Client: The target is a bacterial DUF411 domain-containing protein: MRKTIFTAIASAVMFVGGAAHAATMTVYKSPSCGCCGKWVEHVEKHGFKVTTVPTADVMTVKKTLGVPQSLASCHTTKVGNYVIEGHVPAVDIKRLLATKPKVRGIAVAGMPMGSPGMEHGHHREPYATVAFDAAGKTKVFAQH

The starting minibinder is: SKYEKEMEKKYREFMRKYGKKLEKMYKKYLRKGYSKKEIKEILKDRFEFYMQQMGFVPKDEKPFEKFMERMFEEMFEDFYRRYRR

Backbone model:
């Protein structure tokens, strides 16, 4: 008599994006922005659902959303009640959403080499993710 | 055309403000050992960012985009010729 034991191997299927509850991002960028597109790929890989809005006048969007001019980058993102400015790593965005600090948003100013979407070989520059409030007051959120 | 002359005026203003920054950036990444292709990609992103900072709102996006692509290519090749090492 052969006892056939069906071992159910539960394959852990990682659902990325649309199959699981995922935070939705609205990204305001120029259609031609290459590094912005690479950043979108980065956050999508980390479970965020992205809607892009082609934007000719990104500076007006930044002003409307309360991004300090000193922190401006090439694209601006809204997720929930937070503003994400520039090439912010997905890990920082996840921490922002998990801890829900009383800030307007977080930013990576400019386009530091090695930030998400700005990878070119193994070269990188130190940079910080900075939190900002409605008055434009800043505080370091993460060091990279 | 009248629109093309307007774009050329805006480009001259742009280069007055950001031209030295872009050239310094080119030299910095050349010294760090970046390839021509890598430096071009970096500078293209910076060029587009600086154009946004000037608040240009083009009335015809396609002609504006083509003009800026041409101006970027010319600027980049000028840097390349100057610092070919």
């Amino acid at each position: 008599m052969r006892k056939t034991i069906f071992t159910a191997i539960a394959s852990a299927v990682m659902f990325v994006g649309g199959a699981a509850h995922a935070a939705t991002m609205t990204v305001y960028k120029s259609p031609s922005c290459g590094c912005c597109g690479k950043w979108v790929e980065h956050v999508e890989k980390h479970g965020f659902k992205v809607t892009t809005v082609p934007t000719a006048d990104v500076m007006t969007v930044k002003k409307t959303l309360g991004v300090p001019q000193s922190l401006a980058s090439c694209h601006t993102t809204k997720v929930g009640n937070y503003v994400i400015e520039g090439h912010v790593p997905a890990v920082d965005i996840k921490r922002l959403l998990a801890t829900k600090p009383k800030v307007r948003g977080i930013a990576v100013a400019g386009m530091p080499m090695g930030s998400p979407g700005m990878e070119h070989g193994h070269h990188r520059e130190p940079y910080a993710t900075v939190a900002f409030d409605a008055a434009g007051k800043t505080k370091v959120f993460a060091q990279h | 055309s009248k629109y093309e002359k307007e774009m050329e005026k805006k480009y001259r203003e742009f280069m007055r403000k950001y031209g030295k920054k872009l050239e310094k950036m080119y030299k910095k990444y050349l010294r760090k050992g970046y390839s021509k292709k890598e430096i071009k990609e970096i500078l293209k992103d910076r060029f587009e960012f600086y154009m946004q900072q000037m608040g240009f709102v083009p009335k015809d996006e396609k002609p504006f985009e083509k003009f800026m692509e041409r101006m970027f290519e010319e600027m980049f090749e000028d840097f390349y010729r100057r610092y070919r090492r």

Consultant: Every structure and outcome here comes from computational prediction, with nothing measured in an assay.

Client: What does Phe14Met/Glu48Gln do to the binder?

Consultant: It is computed to be favorable and becomes the baseline. Position 14, in helix 1, has no steady target contact either way. In helix 2, Gln48 only grazes target Ser32 and Cys33, much as glutamate did. Elsewhere, binder Gln52 gains a hydrogen bond to the target's Ser73 backbone, and binder Glu61 settles against target Pro31. Removing a charge may help the helix seat, but neither mutation is tested alone.

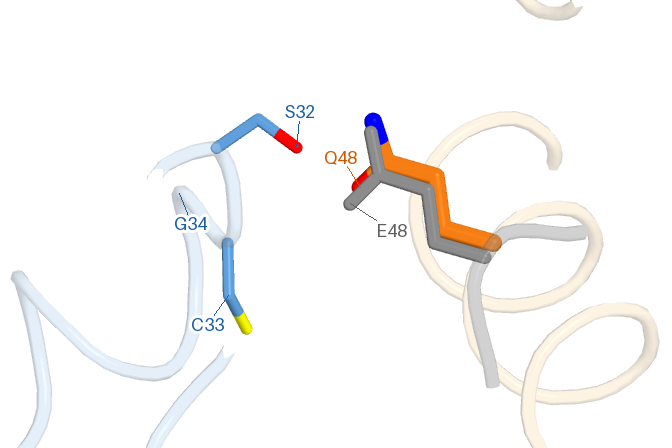
Glu48Gln near target Ser32, Cys33 and Gly34, with the old side chain gray, the new one orange and target residues blue. Each close-up shows one of several predicted models, with close polar atoms joined by dashes; the text goes by what most predictions agree on, which may be fewer bonds.

Client: What about Lys28Tyr/Tyr34Leu/Glu41Ser/Phe49Leu?

Consultant: This mutant is predicted to be harmful. Binder position 28 gives up its salt bridge to target Glu125, and Leu34, in a loop, cannot make tyrosine's hydrogen bonds to the backbone of target His120 and His123. In helix 2, Phe49 rests against target Ala72, Ser73, Cys74, Gly110 and Met111, while the smaller leucine reaches only Ser73 and Met111. Position 41 stays marginal. Any of these losses could contribute.

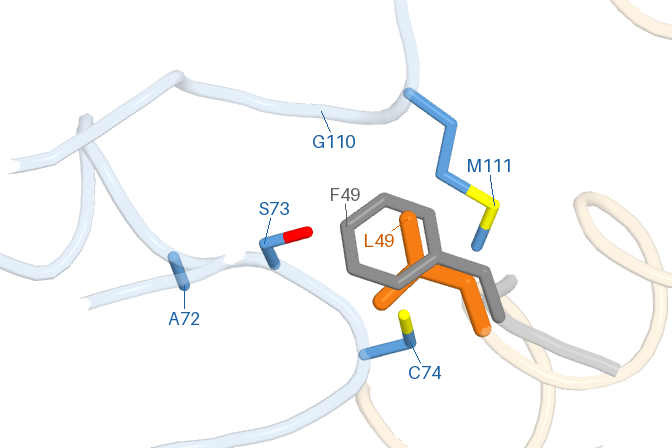
Phe49Leu beside target Ala72, Ser73, Cys74, Gly110 and Met111.

Client: And Arg46Lys/Glu69Lys?

Consultant: The pair is predicted to be harmless, with no gain, so the baseline stays. Like arginine, binder Lys46 lies against target Met111 and hydrogen-bonds to its backbone, plausibly because both offer a long stem and a donor. Binder position 69, in helix 3, makes no lasting contact with either charge.

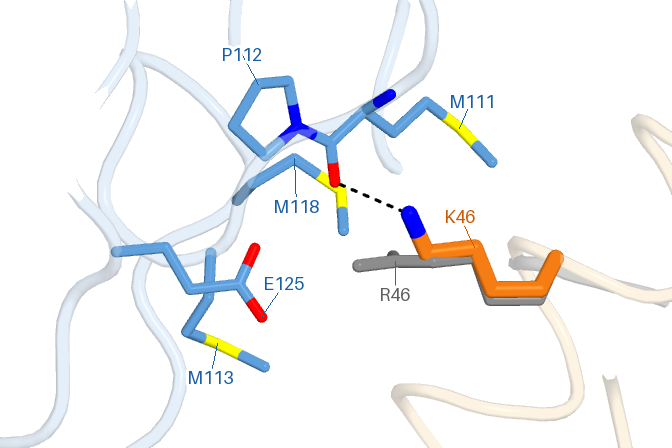
Arg46Lys near target Met111, Pro112 and Met113.

Client: How does Tyr29Met/Glu65Trp fare?

Consultant: It is computed to be unfavorable. Binder Tyr29, in helix 1, touches target Met113 and hydrogen-bonds to Glu125; methionine does neither. In helix 3, Trp65 meets target Ser30, whereas glutamate met Ser32. Binder Lys32, Gln52 and Val57 also lose contacts, suggesting a disturbance beyond the mutated sites.

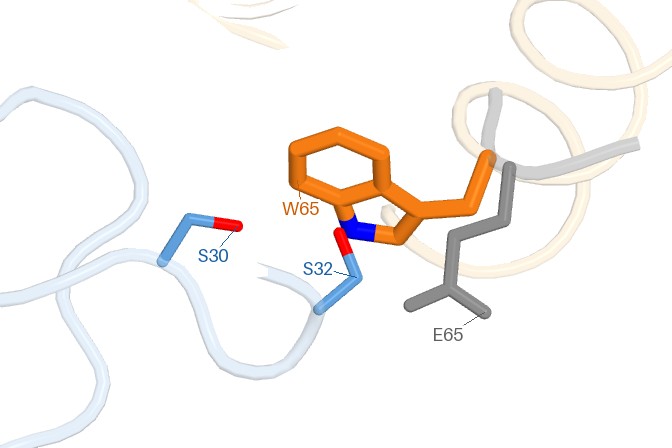
Glu65Trp beside target Ser30 and Ser32.

Client: What happens with Tyr34Leu/Phe49Tyr?

Consultant: The combination is predicted to be harmful. Binder Leu34 again touches target His123 without the backbone hydrogen bonds. Tyr49 adds a hydrogen bond to the target's Ala72 backbone but no longer packs against Ala72 or Gly110. The hydroxyl may displace the ring, though the loop mutation clouds that reading.

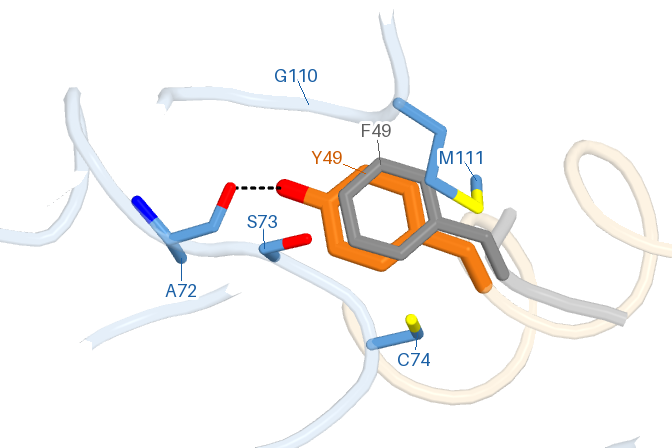
Phe49Tyr beside target Ala72, Ser73, Cys74 and Met111.

Client: And Asp45Ser/Gln48Glu, both in helix 2?

Consultant: Together they are computed to be unfavorable. Binder Asp45 leans on target Cys35 and hydrogen-bonds to His120, while the shorter serine only skims the surface. With glutamate back at 48, binder Gln52 loses its bond to target Ser73. That mirrors the first mutant and hints that a neutral residue suits position 48.

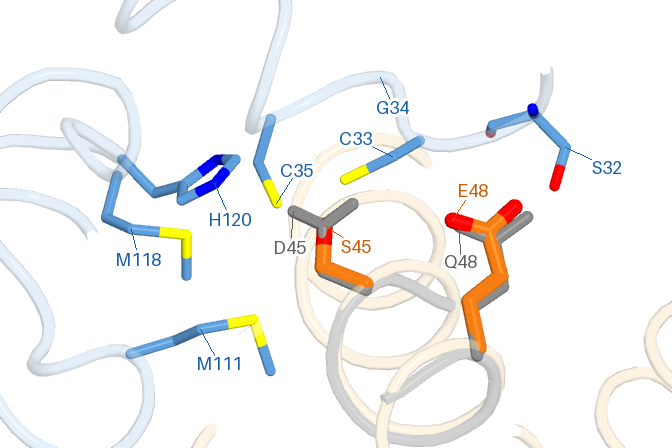
Asp45Ser/Gln48Glu near target Ser32, Cys33, Cys35 and His120.

Client: What does Glu41Tyr/Phe49Tyr/Pro58Trp/Glu61Asp give?

Consultant: It is predicted to be very harmful, and no reliable binding arrangement emerges. In the baseline, binder Glu41 and Pro58 only brush the target, while Phe49 and Glu61 sit against it. Added bulk or the loss of a loop proline could matter, but there are no trustworthy new contacts to check.

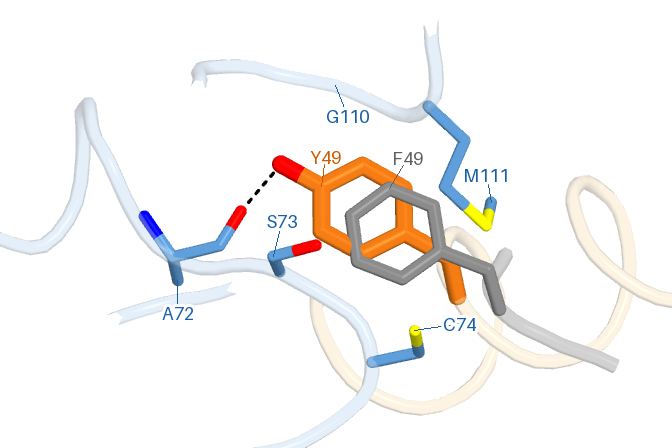
Phe49Tyr with target Ala72, Ser73, Cys74 and Gly110.

Client: How about Glu41Gln/Phe49Arg?

Consultant: This pair is computed to be strongly unfavorable, with the binder's placement uncertain. Glutamine is a mild change at a position that hardly reaches target His120. The likelier culprit is Arg49, which brings a charge to the uncharged patch that phenylalanine covered.

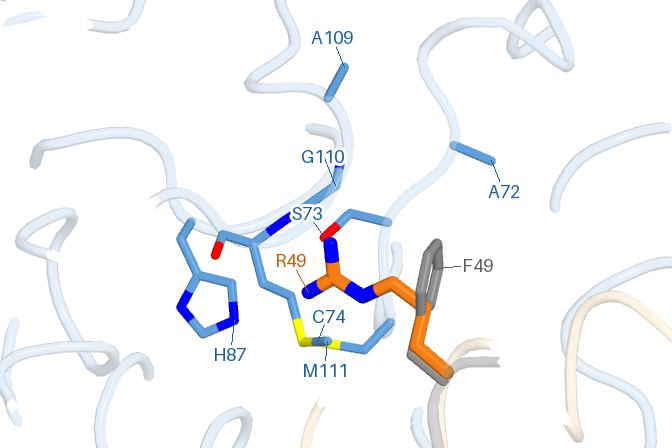
Phe49Arg laid onto the earlier design's pose, near target Cys74, His87 and Met111.

Client: And Lys28Ile/Glu41Pro/Arg46Glu/Phe49Trp?

Consultant: The set is predicted to be severely harmful and yields no dependable complex. On chemical grounds, binder Ile28 cannot pair with target Glu125, Pro41 may distort helix 2, Glu46 lacks arginine's donor for the target's Met111 backbone, and Trp49 may be too large. Their effects cannot be separated.

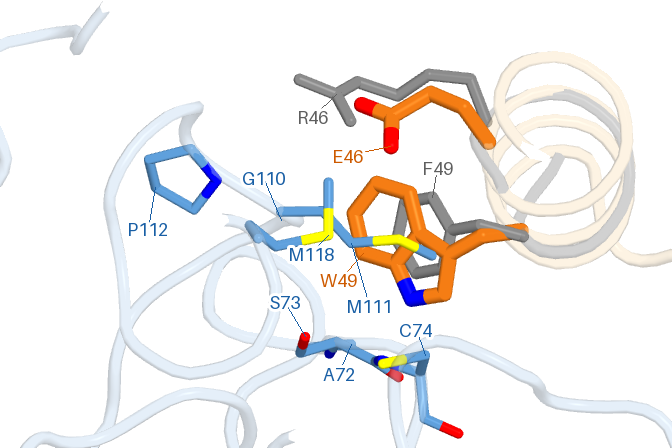
Phe49Trp/Arg46Glu near target Ser73, Cys74, Met111 and Pro112.

Client: What comes of Tyr29Ile/Phe49His/Val57Tyr/Pro58Ile?

Consultant: It is computed to be highly unfavorable, and where the binder sits is unclear. Histidine keeps a ring at 49, but a smaller, more polar one. The mutant also replaces Tyr29 and alters the binder loop where Val57 meets target Ala56 and Asp57, so histidine cannot take all the blame.

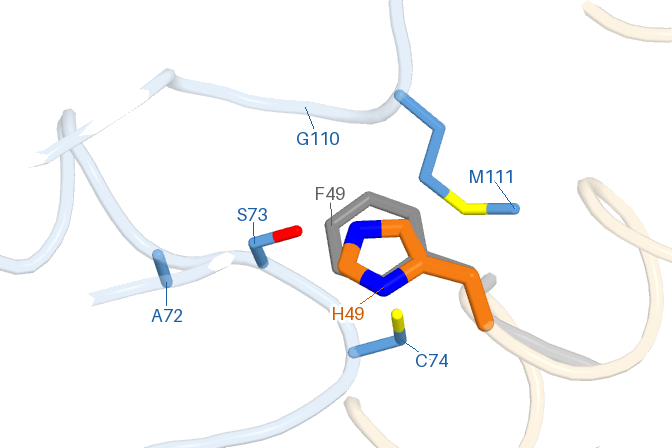
Phe49His with target Ala72, Ser73, Cys74 and Met111.

Client: What about Lys28Met/Tyr29Gln/Tyr34Lys/Glu61Gln?

Consultant: This one is predicted to be harmless but no better, leaving the baseline in place. Binder positions 28 and 29 both let go of target Glu125, and Gln29 scarcely reaches Met113. Lys34 keeps a hydrogen bond to the target's His120 backbone, and Gln61 still touches target Pro31. The contacts don't explain why the losses cost so little, but this edge of the interface appears adaptable.

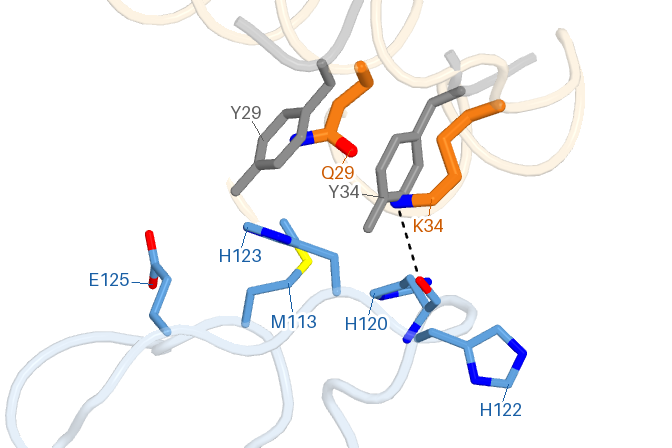
Tyr34Lys/Tyr29Gln near target Met113, His120, His123 and Glu125.

Client: And Phe49Leu/Glu65Asp?

Consultant: Although both mutations are conservative, the pair is computed to be strongly unfavorable. Binder Leu49 retains target Ser73, Cys74 and Met111 but misses Ala72 and Gly110, and the shorter Asp65 loses target Ser32. Reach may matter at both sites, though these modest losses don't fully explain so large a drop.

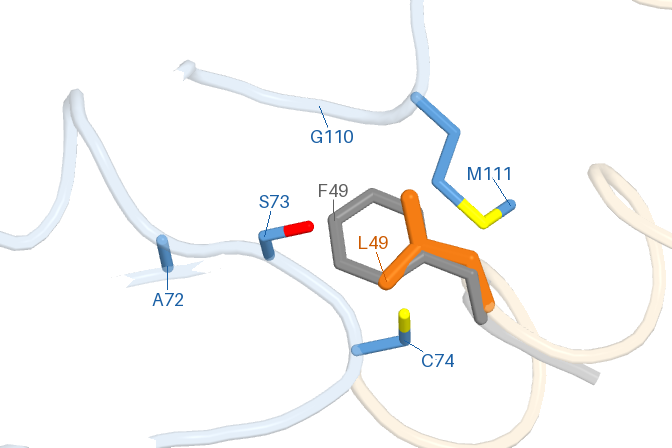
Phe49Leu against target Ser73, Cys74 and Met111.

Client: How does Lys28Arg/Phe49Glu/Gln53Asn/Val57Ala do?

Consultant: It is predicted to be very harmful, leaving no credible placement. Binder Arg28 preserves the charge, but Asn53 and Ala57 shorten side chains that touched target Met59, Ala56 and Asp57. Glu49 would probably pay heavily to bury a carboxylate where the ring sat.

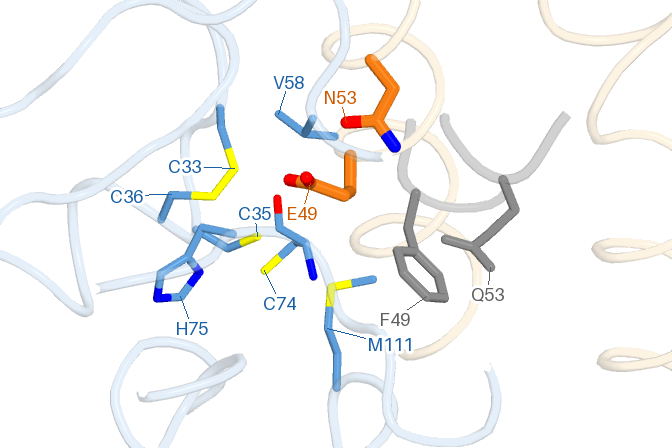
Phe49Glu/Gln53Asn near target Cys35, Val58, Cys74 and Met111.

Client: What does Lys32Arg/Tyr34Leu/Ile42Val/Arg46Tyr do?

Consultant: It is computed to be favorable and is carried forward as the baseline. Binder Arg32, in helix 1, forms a salt bridge with target Glu125, whereas lysine lay against His123. Leu34 trades hydrogen bonds for packing against target Met113 while keeping His123. Val42 holds isoleucine's contacts with target Met113 and His120, and Tyr46 preserves both the packing and the backbone hydrogen bond at target Met111. Binder Tyr29 also presses against Glu125, though Gln52 loses its bond to target Ser73.

Better nonpolar cover of the methionines and the new charge pair could explain the gain, but no mutation is isolated. Tyr34Leu also appeared in unfavorable mutants, so either its value depends on its neighbors or their Phe49 replacements did the damage.

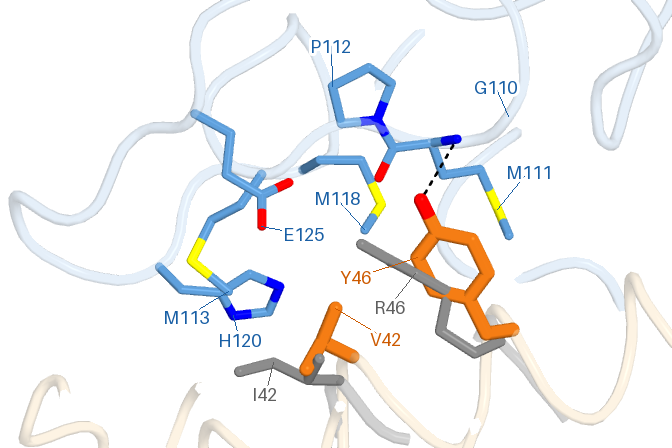
Arg46Tyr/Ile42Val beside target Met111, Met113 and His120.

Client: And Gln53Trp/Glu61Met?

Consultant: The mutant is predicted to be harmful. Binder Trp53, in helix 2, keeps target Met59 and adds Gln69 and Ala72, but Met61 drops target Pro31. Binder Phe49, Val57 and Glu65 lose target Cys74, Ala56 and Ser32, respectively. The big ring may win its contacts by nudging the binder away from others.

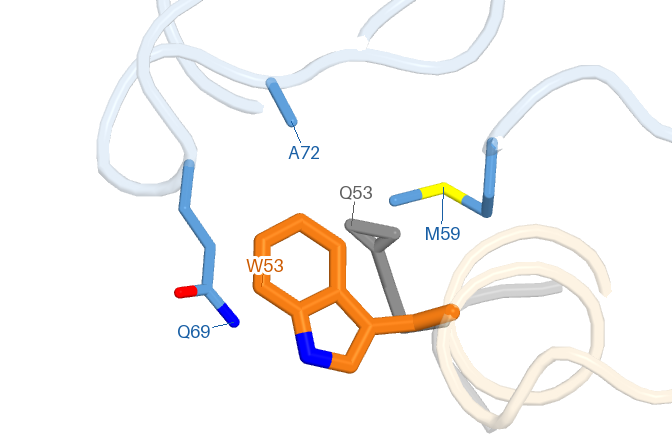
Gln53Trp beside target Met59, Gln69 and Ala72.

Client: What about Gln48Tyr/Val57Phe?

Consultant: These are computed to be unfavorable together. Binder Tyr48 now rests on target Ser32, which glutamine only grazed, while binder Glu65 loses that same serine. Phe57 touches target Ala56 and Asp57, just as valine did. The added bulk seems to reshuffle contacts without extending them.

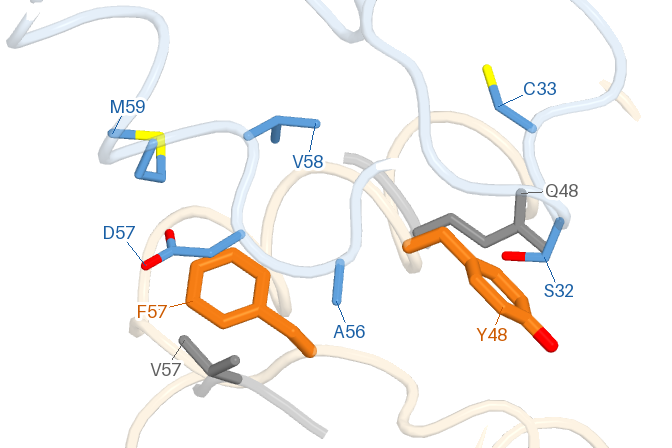
Val57Phe/Gln48Tyr near target Ser32, Ala56 and Asp57.

Client: And Arg32Leu/Glu38Arg/Phe49Ser/Glu61Arg?

Consultant: A large setback: it is predicted to be very harmful. Binder Leu32 forfeits the salt bridge to target Glu125, and little Ser49 keeps only target Met111, uncovering Ala72, Ser73 and Cys74. Arg38 gains a firmer contact with target His120 and Arg61 still meets target Pro31, but apparently neither compensates.

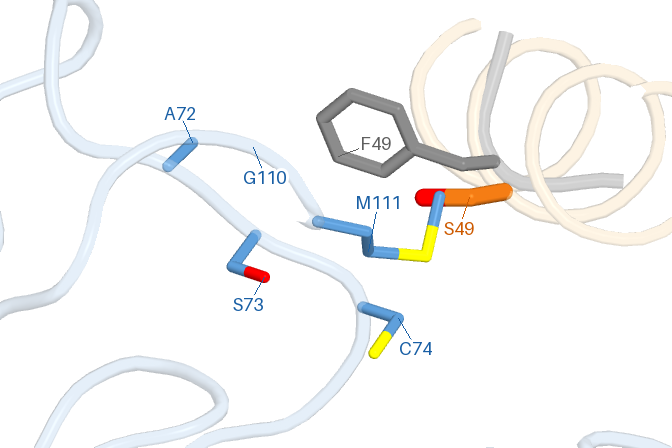
Phe49Ser with target Ala72, Ser73, Cys74 and Met111.

Client: Which design is best overall?

Consultant: The one carrying Phe14Met/Lys32Arg/Tyr34Leu/Ile42Val/Arg46Tyr/Glu48Gln is predicted to be far better than the start, with a confidently modelled interface: SKYEKEMEKKYREMMRKYGKKLEKMYKKYLRRGLSKKEIKEVLKDYFQFYMQQMGFVPKDEKPFEKFMERMFEEMFEDFYRRYRR

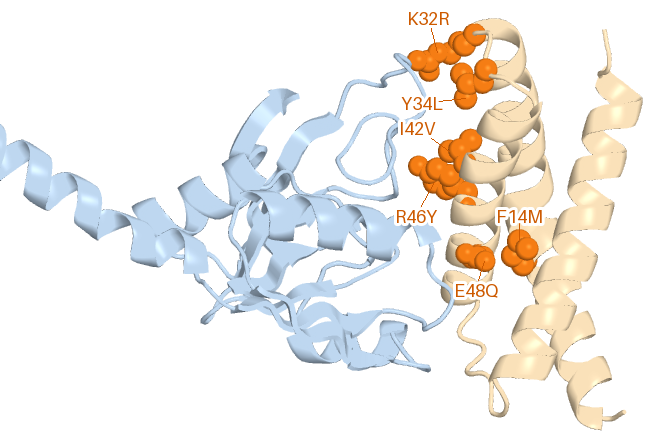
The whole final complex, with the target pale blue, the binder pale orange and side chains that differ from the start as orange spheres.

Client: So what does this target want from a binder?

Consultant: The predictions favor an interface built on helix 2, with phenylalanine at binder position 49 covering target Ala72, Ser73, Cys74 and Met111. Every mutant replacing it fares worse, although each carries other mutations too. Position 46 suits a long or aromatic hydrogen-bond donor for the target's Met111 backbone, as tyrosine, arginine and lysine all are. Nonpolar Leu34 and Val42 suit target Met113, and Asp45 is worth keeping against target Cys35.

Around that core, the predictions favor binder Lys28, Tyr29 and Arg32 facing target Glu125, though this edge tolerates some change. They also lean toward neutral Gln48, with binder Gln52, Gln53 and Val57 along target residues 56 to 59, and side chains as long as glutamate at 61 and 65 to reach target Pro31 and Ser32. They argue against charge, polarity or a different size at 49, and against bulky aromatics at 48, 53, 57 and 65, where mutants that add them lose contacts elsewhere or lose a reliable placement altogether.